The target is an ABM domain-containing protein from the Terrabacteria group.

Target sequence: MEHVRIATYEIKKGSFQEIADVAKTGMLRTFQEQPGFIRYGLADLGDKTCLSLSLWETRHAADSSVPVAANWVREHMSDRVELRSSLIGDFAFNEGTLAKV

Starting antibody Fv, with its heavy (HC) and light (LC) chains each numbered sequentially: VH: EVQLQESGPSLVKPSQTLSLTCSVTGDSLTIDYLSWIRKFPGNKLEYMGYIHYGDYTNYHPSLKSRISITRDTSKNQHYLQLSSVTTEDTATYYCANNYLAYWGEGTLVTVSA VL: DIVLTQSPATLSVTPGDSVSLSCRASQSVGDSLHWYQQKSHESPRLLIKYATERVSGIPSRFSGSGSGTDFTLSINSVETEDFGMYFCQQRLRGRWTFGGGTKLEIK

Predicted starting complex, target first:
């Protein structure tokens, strides 16, 4: 069973691409080291809003990712983004083609 | 700059609980993880586990039934407890922070009758 | 668990020699491979993080390369202070493991 964490952030400073570049080398590396990590993505939602999506093997791992993300953002992005929502859910299904993981 | 120092008894009897303290001085707000690592005779390193900023723990599976890592943020101290020790638990024990960037000096713990 | 195999186990060299230390992972660790030095009677010291990123204060004669499963620590012109143990470490998914180490010793 896969567990998803979805968070949205307001971009306060900088462009989405600048934030994404830092997240890809920093937040991804941090998440990759956590128990149960499956996948991480960051998406531009427009209107100075971005979506952080991560997938975890267990509910405990998903729960643990919240403070991990918060700490990383505090240390590396504190003046650039502000958290607006954070939700954790369980997939009823997560299907796709070979190009999707 | 952060500094780490392990403390606790250097001799523990089999079947007892090994209890160690890691004292953190300096900029403790930069600690994301506090890990315990041990080095066996023969220079083999074993990662034991960590406690994270939000009090989440992760333990090596071989130790999961015997290990507890806790902390007291008001004292800037972290604790290792390893129950039911045997002579195979004889090692130098280290605490280390944030992806093992800074290590304490280590403390030798001998398990002997 | 991901097994890290370091080779050689012991490397005997004369100061001034250039050397390469190998670490091979049993499965891909991406770039989450880190190198430590431990001299006699000292705690381990982080040299290289994320396969290639030298930590501040580490001499430029140390460099790291590789990704996935095959990694190398290179020391260009070994100095007498460099003798000791070298460990690789991977940190994927909470199952953090160390290699068995390479002892760098004077010939």
């Amino acid at each position: 069973m896969e567990h998803v964490r979805i968070a949205t952030y307001e971009i306060k400073k900088g462009s989405f691409q600048e934030i994404a570049d830092v997240a890809k080398t920093g937040m991804l590396r941090t998440f990759q080291e956590q128990p149960g990590f499956i996948r991480y993505g960051l998406a531009d939602l427009g209107d100075k809003t971005c979506l952080s999506l991560s997938l975890w093997e267990t509910r405990h791992a998903a729960d643990s990712s919240v403070p991990v993300a918060a700490n990383w953002v505090r240390e590396h992005m504190s003046d650039r983004v502000e958290l607006r929502s954070s939700l954790i859910g369980d997939f009823a299904f997560n299907e796709g083609t070979l190009a999707k993981v | 700059e952060v500094q780490l120092q392990e403390s606790g008894p250097s001799l523990v009897k089999p079947s007892q609980t090994l209890s160690l303290t890691c004292s953190v001085t300096g900029d403790s707000l930069t600690i994301d993880y506090l890990s315990w690592i041990r080095k066996f005779p023969g220079n083999k390193l074993e990662y034991m586990g960590y406690i994270h900023y939000g009090d989440y723990t992760n333990y090596h599976p071989s130790l999961k039934s015997r290990i507890s890592i806790t902390r007291d943020t008001s004292k800037n101290q972290h604790y290792l407890q390893l129950s039911s020790v045997t002579t195979e638990d004889t090692a130098t024990y280290y605490c280390a922070n944030n992806y093992l960037a800074y290590w304490g000096e280590g403390t030798l713990v001998t398990v002997s009758a | 668990d991901i097994v890290l195999t370091q080779s050689p186990a012991t490397l005997s060299v004369t100061p001034g020699d250039s050397v390469s230390l190998s670490c091979r992972a049993s499965q891909s660790v991406g770039d989450s491979l880190h190198w430590y030095q431990q001299k006699s009677h000292e705690s381990p010291r982080l040299l290289i993080k994320y396969a290639t990123e030298r930590v501040s204060g580490i001499p430029s004669r140390f460099s790291g390369s590789g990704s996935g499963t095959d990694f190398t620590l290179s020391i260009n012109s070994v100095e007498t202070e460099d003798f000791g143990m070298y460990f690789c470490q991977q940190r994927l998914r909470g199952r953090w493991t160390f290699g068995g180490g390479t002892k760098l010793e004077i010939k």

None of these binders was made or tested, and every structure and binding effect described here is a prediction.

The first mutant was HC His52Arg, in CDR-H2, where the histidine rested against Val68 on a target helix. Predicted binding strength for this mutant seemed lower than for the starting design, which remained the incumbent. The arginine could not be placed with confidence, so there were no new contacts to interpret. A long, charged side chain may simply have been a poor match for a spot beside a valine.

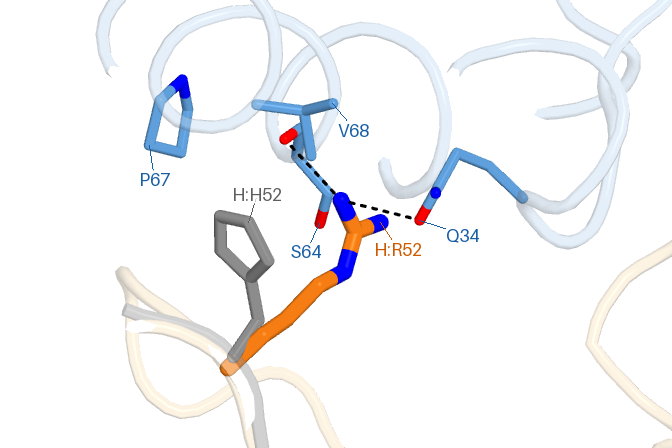
HC His52Arg is shown near target Gln34, Ser64, Pro67 and Val68, with the old side chain in gray, the new one in orange and the target's residues in blue. In every panel, a dashed line is a polar contact in that particular model; a bond that most other predictions lack is treated as absent in the text.

LC Ser32Leu replaced a CDR-L1 serine that hydrogen-bonded to the target's Glu33. With the leucine in place, predicted binding rose sharply, and this mutant became the incumbent. The hydrogen bond was gone, but the leucine lay against target Arg29 and Gln32. Both have polar tips on stems of methylene groups, and covering those stems was probably worth more than the serine's bond, particularly as Glu33 had other polar partners.

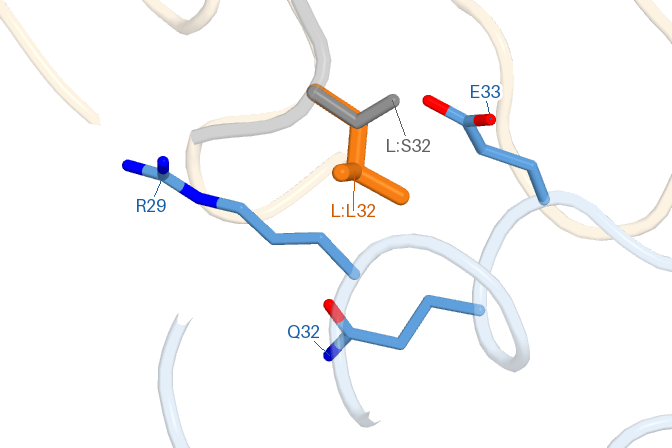
LC Ser32Leu is shown with target Arg29, Gln32 and Glu33.

HC Tyr33Arg/Tyr50Val exchanged two aromatic residues at once. HC Tyr33, in CDR-H1, hydrogen-bonded to target Gln34, while HC Tyr50, in CDR-H2, grazed Gln34 and Pro35. Owing to this pair of mutations, the modelled complex weakened greatly, and the incumbent stood. The arginine only brushed target Val68, and the valine made no lasting contact. Removing both rings probably left the surface around Gln34 poorly covered, though the loss could not be assigned to either mutation.

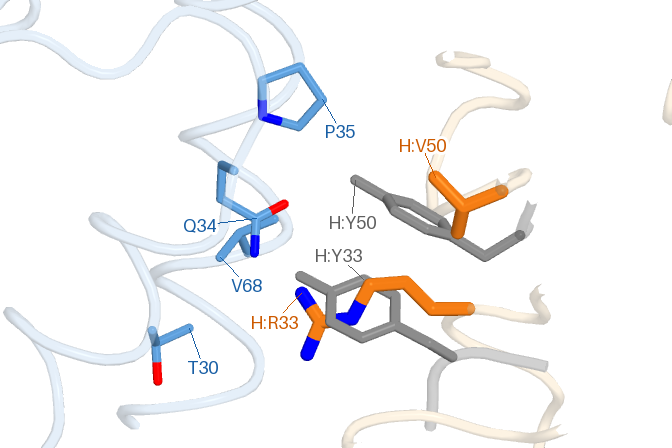
HC Tyr33Arg/Tyr50Val is shown with target Thr30, Gln34, Pro35 and Val68.

In LC Asp31Tyr/Leu92Phe, the CDR-L1 aspartate had formed a salt bridge with target Arg29, and the CDR-L3 leucine had made only glancing contact with Gln32. The computed result was a mutant that bound the target worse than the incumbent, and it was set aside. The tyrosine found no stable partner, and the phenylalanine engaged Gln32 no more than the leucine had. Losing the salt bridge was a plausible cause, but neither mutation was tried alone.

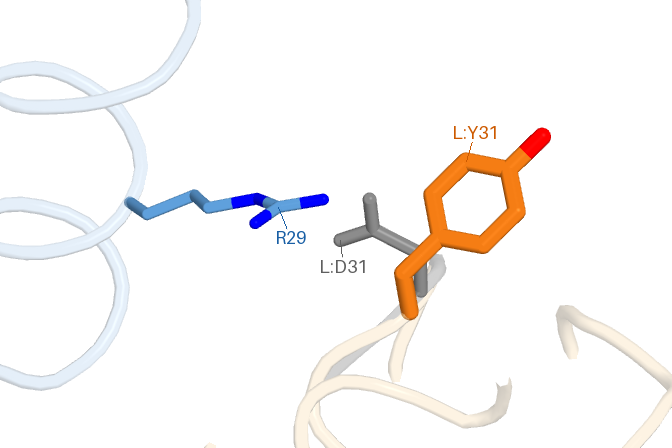
LC Asp31Tyr is shown with target Arg29.

LC Asp31Glu/Arg93Ser lengthened the same acid opposite target Arg29 and shortened a CDR-L3 residue. LC Arg93 had lain against target Phe37 and made a main-chain hydrogen bond with Gln32. Binding strength for this mutant was predicted to be lower than for the incumbent, which stayed. The glutamate kept the salt bridge and the serine kept the main-chain bond, but the contact with Phe37 disappeared. That suggested a need for a long side chain at LC 93, although the more flexible glutamate could also have carried a cost.

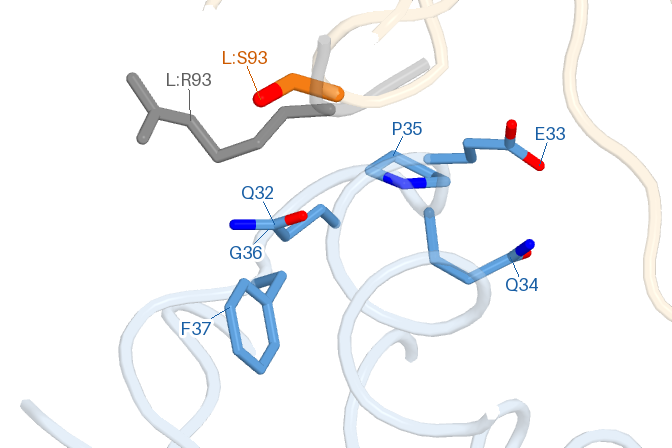
LC Arg93Ser is shown with target Gln32, Glu33, Gln34, Pro35, Gly36 and Phe37.

HC Ile31Ser altered a CDR-H1 residue that leaned on target Asn71 and Glu75. With serine there, predicted binding stayed about level, and the incumbent was kept. The serine made no persistent contact, which implied that the isoleucine had contributed little. Elsewhere, LC Arg93 gained a salt bridge to target Glu57 and a hydrogen bond to the Phe37 backbone. These also appeared in unrelated mutants that fared worse, so they probably reflected an alternative position of the arginine more than any effect of this mutation.

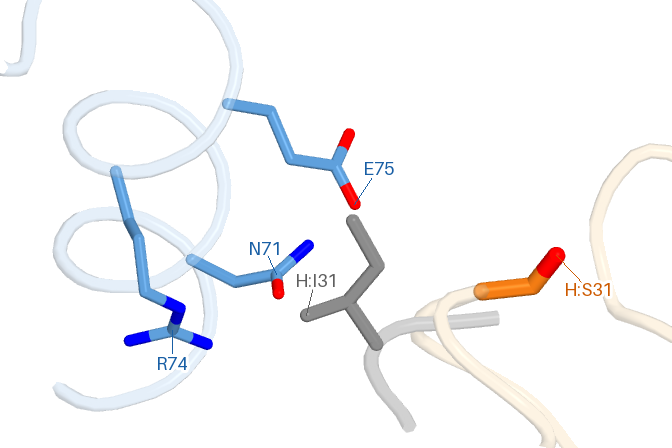
HC Ile31Ser is shown with target Asn71, Arg74 and Glu75.

HC His52Asn returned to the histidine that rested on target Val68. After this mutation the modelled complex held together about as well as before, and the incumbent did not change. The asparagine gave up the Val68 contact and hydrogen-bonded to the backbone of target Ser64, apparently an even trade. Taken with the arginine result, this suggested that the site accepted compact polar residues more readily than a long, charged one.

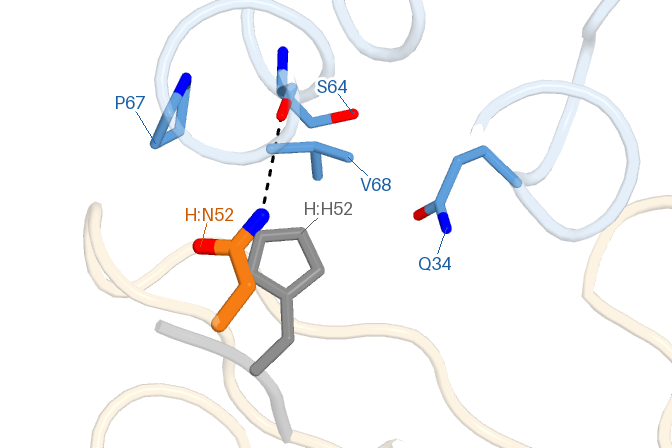
HC His52Asn is shown with target Gln34, Ser64, Pro67 and Val68.

LC Tyr50Arg changed a CDR-L2 tyrosine that lay against target Arg29 and hydrogen-bonded to Glu33. This mutant was predicted to bind the target far worse than the incumbent and was dropped. The new arginine still touched Arg29, bringing like charges close together, and the bond to Glu33 was lost. An acid nearby might have seemed to invite a basic residue, but repulsion from Arg29, along with the loss of the ring, probably outweighed any attraction.

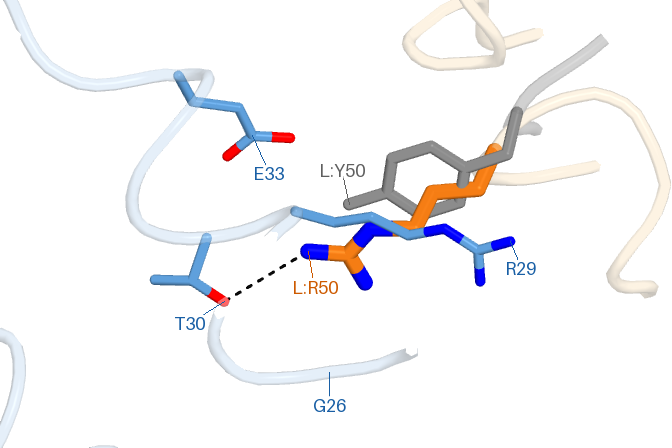
LC Tyr50Arg is shown with target Gly26, Arg29, Thr30 and Glu33.

HC Ile31Thr put a small, branched, polar residue in place of the isoleucine that touched target Asn71 and Glu75. Predicted binding strength seemed level with that of the incumbent, which was retained. The threonine merely skimmed target Asn71, Arg74 and Glu75. With isoleucine, serine and threonine all faring alike, this looked like a peripheral position on which little depended.

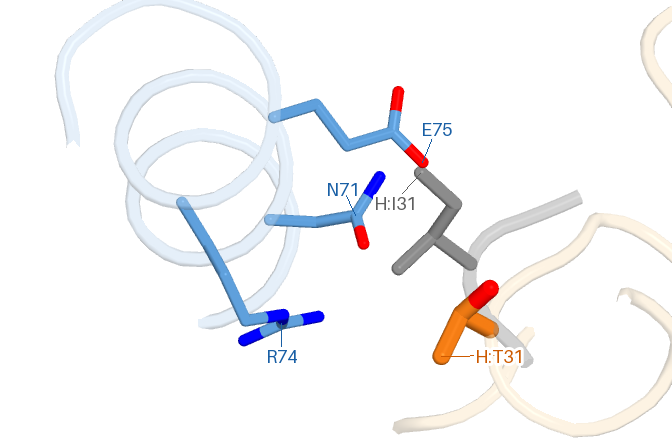
HC Ile31Thr is shown with target Asn71, Arg74 and Glu75.

LC Tyr50Lys again replaced the tyrosine that spanned target Arg29 and Glu33. With lysine in place, predicted binding fell steeply, and the incumbent stayed. The model gave no reliable placement for the lysine, so contacts could not explain the drop. Still, lysine and arginine both put a positive charge where a neutral ring had met Arg29. The two results did not distinguish the cost of adding that charge from the cost of removing the tyrosine.

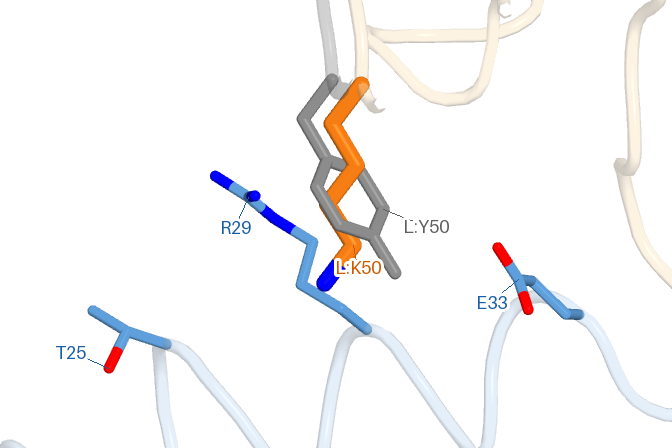
LC Tyr50Lys is shown with target Thr25, Arg29 and Glu33.

HC Asn58Thr changed a CDR-H2 residue that sat against Pro35 in a target loop. Owing to this mutation, the predicted complex weakened, and the threonine was not carried forward. It still sat against Pro35, so the local contacts offered no clear explanation. The branched side chain may have fitted less comfortably than the flat amide, but that was conjecture.

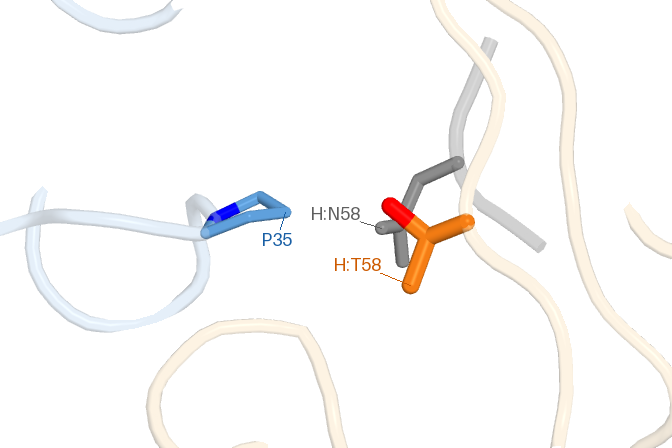
HC Asn58Thr is shown with target Pro35.

HC His52Asn/Tyr53Pro altered adjacent CDR-H2 residues, the histidine on target Val68 and the tyrosine on Pro67. The prediction here was that the mutant bound the target better, and it became the incumbent, adding both mutations to LC Leu32. The asparagine again bonded to the backbone of target Ser64, while the proline settled against Asn71, which HC Ile31 no longer touched. Since the asparagine alone had been neutral, the gain appeared to require the proline, though proline was never tried without it. Its restricted backbone may have steadied the loop against the target helix.

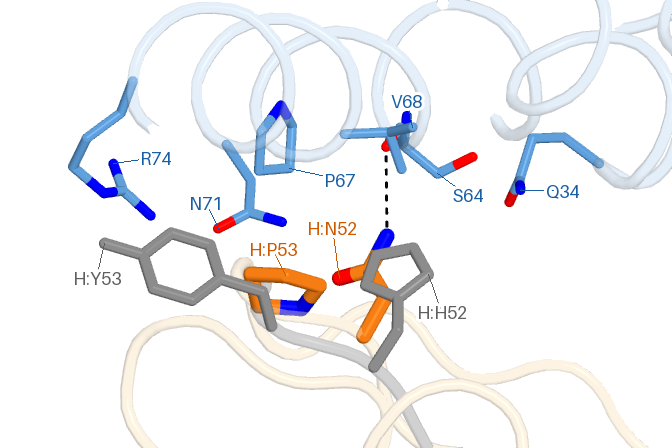
HC His52Asn/Tyr53Pro is shown with target Gln34, Ser64, Pro67, Val68, Asn71 and Arg74.

The next mutant combined HC Tyr50His with LC Arg93Leu. In the incumbent, the tyrosine hydrogen-bonded to target Gln34. The arginine lay on target Phe37, bonded to its backbone, formed a salt bridge with Glu57 and kept the main-chain bond to Gln32. Predicted binding strength was lower than for the incumbent, and neither mutation was kept.

The histidine had no consistent contact. The leucine preserved the Phe37 packing and the Gln32 bond but could not replace the guanidinium's polar interactions. CDR-H2 contacts also shifted, with HC Asn52 moving from target Ser64 to Gln34 and HC Tyr56 leaving Asp63 and Pro67 for Pro35. Either mutation, or both, could have been responsible for the decline.

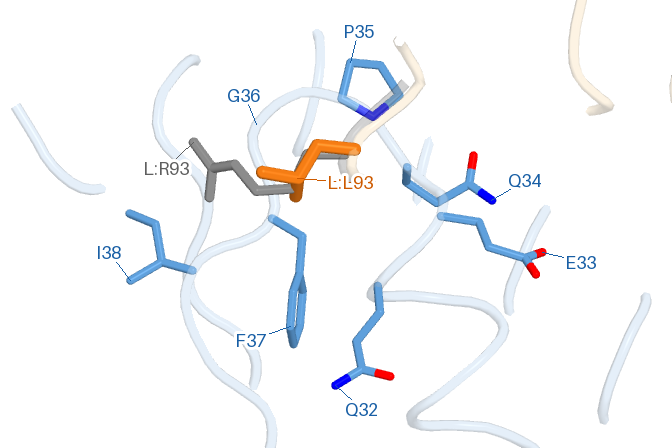
LC Arg93Leu is shown with target Gln32, Glu33, Gln34, Pro35, Gly36, Phe37 and Ile38.

HC Gly54Asp added a side chain at a CDR-H2 position that only just reached target Pro67. With the aspartate in place, predicted binding fell sharply, and the incumbent stood. The aspartate gained nothing beyond the same faint contact, while HC Asn52 lost its bond to target Ser64 and HC Tyr56 lost contact with Pro67. Glycine can adopt backbone angles that are costly for other residues, so the mutation may have distorted the turn and displaced its neighbours. A negative charge near target Asp63 may also have been unfavorable.

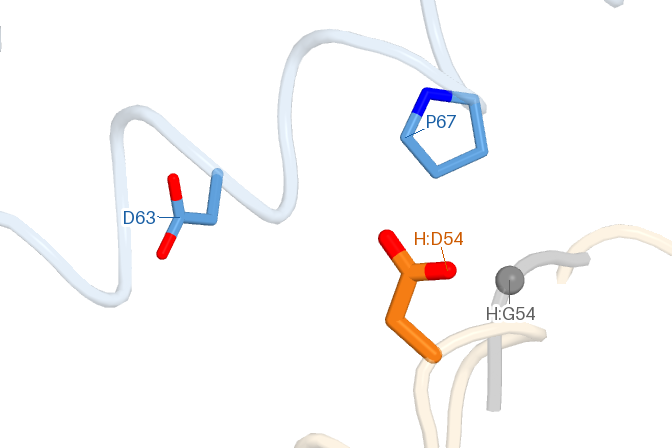
HC Gly54Asp is shown with target Asp63 and Pro67.

HC Tyr33Phe removed the hydroxyl from a ring that hydrogen-bonded to target Gln34 and lay against both Gln34 and Val68. Owing to this mutation, the modelled complex strengthened, and the mutant became the incumbent. The phenylalanine kept both packing contacts without the hydrogen bond. The hydroxyl had perhaps cost more to strip of water than its bond repaid, especially with HC Tyr50 available to bond to Gln34.

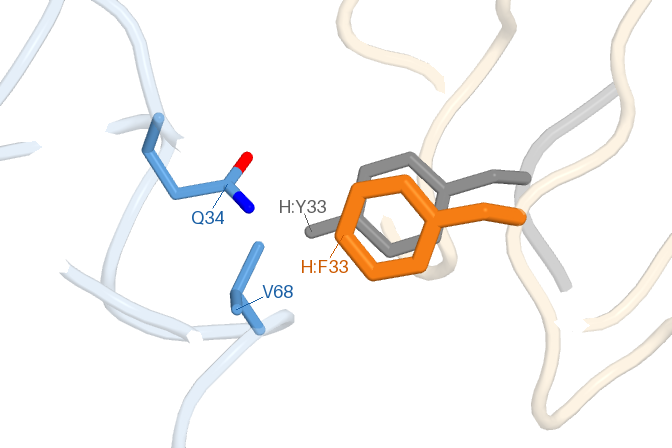
HC Tyr33Phe is shown with target Gln34 and Val68.

That mutant was the best overall, carrying HC Tyr33Phe/His52Asn/Tyr53Pro and LC Ser32Leu. Its interface was modelled with confidence, and it was predicted to bind far better than the starting design.

Final sequence: VH: EVQLQESGPSLVKPSQTLSLTCSVTGDSLTIDFLSWIRKFPGNKLEYMGYINPGDYTNYHPSLKSRISITRDTSKNQHYLQLSSVTTEDTATYYCANNYLAYWGEGTLVTVSA VL: DIVLTQSPATLSVTPGDSVSLSCRASQSVGDLLHWYQQKSHESPRLLIKYATERVSGIPSRFSGSGSGTDFTLSINSVETEDFGMYFCQQRLRGRWTFGGGTKLEIK

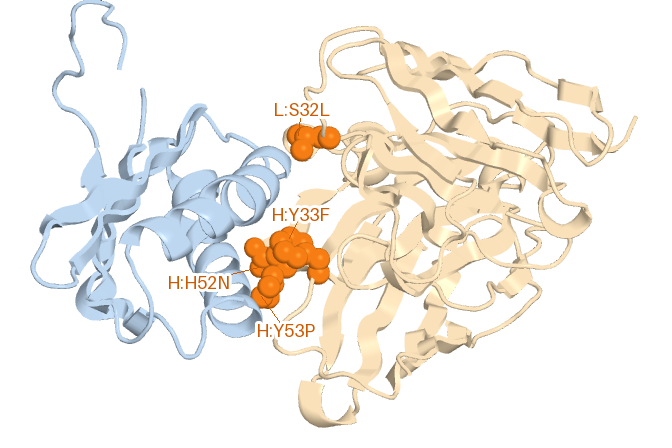
The whole final complex is shown with the target in pale blue, the binder in pale orange and the side chains that differ from the start as orange spheres.

Around the target's Arg29, Gln32 and Glu33, the predictions favored nonpolar cover within a set of polar partners. Leucine at LC 32 gave the largest predicted gain, and tyrosine at LC 50 was far better than either basic replacement. The acids LC Asp31 and Glu53 paired with Arg29, while Glu33 was held by LC Arg91, Tyr50, Gly94 and Trp96 and flanked by HC Tyr99, although most of these were never varied. Arginine at LC 93 reached target Phe37 and Glu57, and both paired mutants that removed it fared worse.

Along the target's Gln34, Pro35 and the helix from His60 to Asn71, the predictions favored phenylalanine at HC 33, asparagine at HC 58, and a CDR-H2 turn of Asn52, Pro53 and Gly54. HC Tyr50 remained bonded to Gln34, HC Tyr56 lay along the helix, and HC 31 tolerated smaller polar residues. The changes to avoid were a positive residue at LC 50 beside Arg29, arginine at HC 52, aspartate at HC 54, and removing both rings at HC 33 and 50. Two of the predicted gains gave up a side-chain hydrogen bond, suggesting that where its polar groups already had partners, this target preferred close nonpolar packing.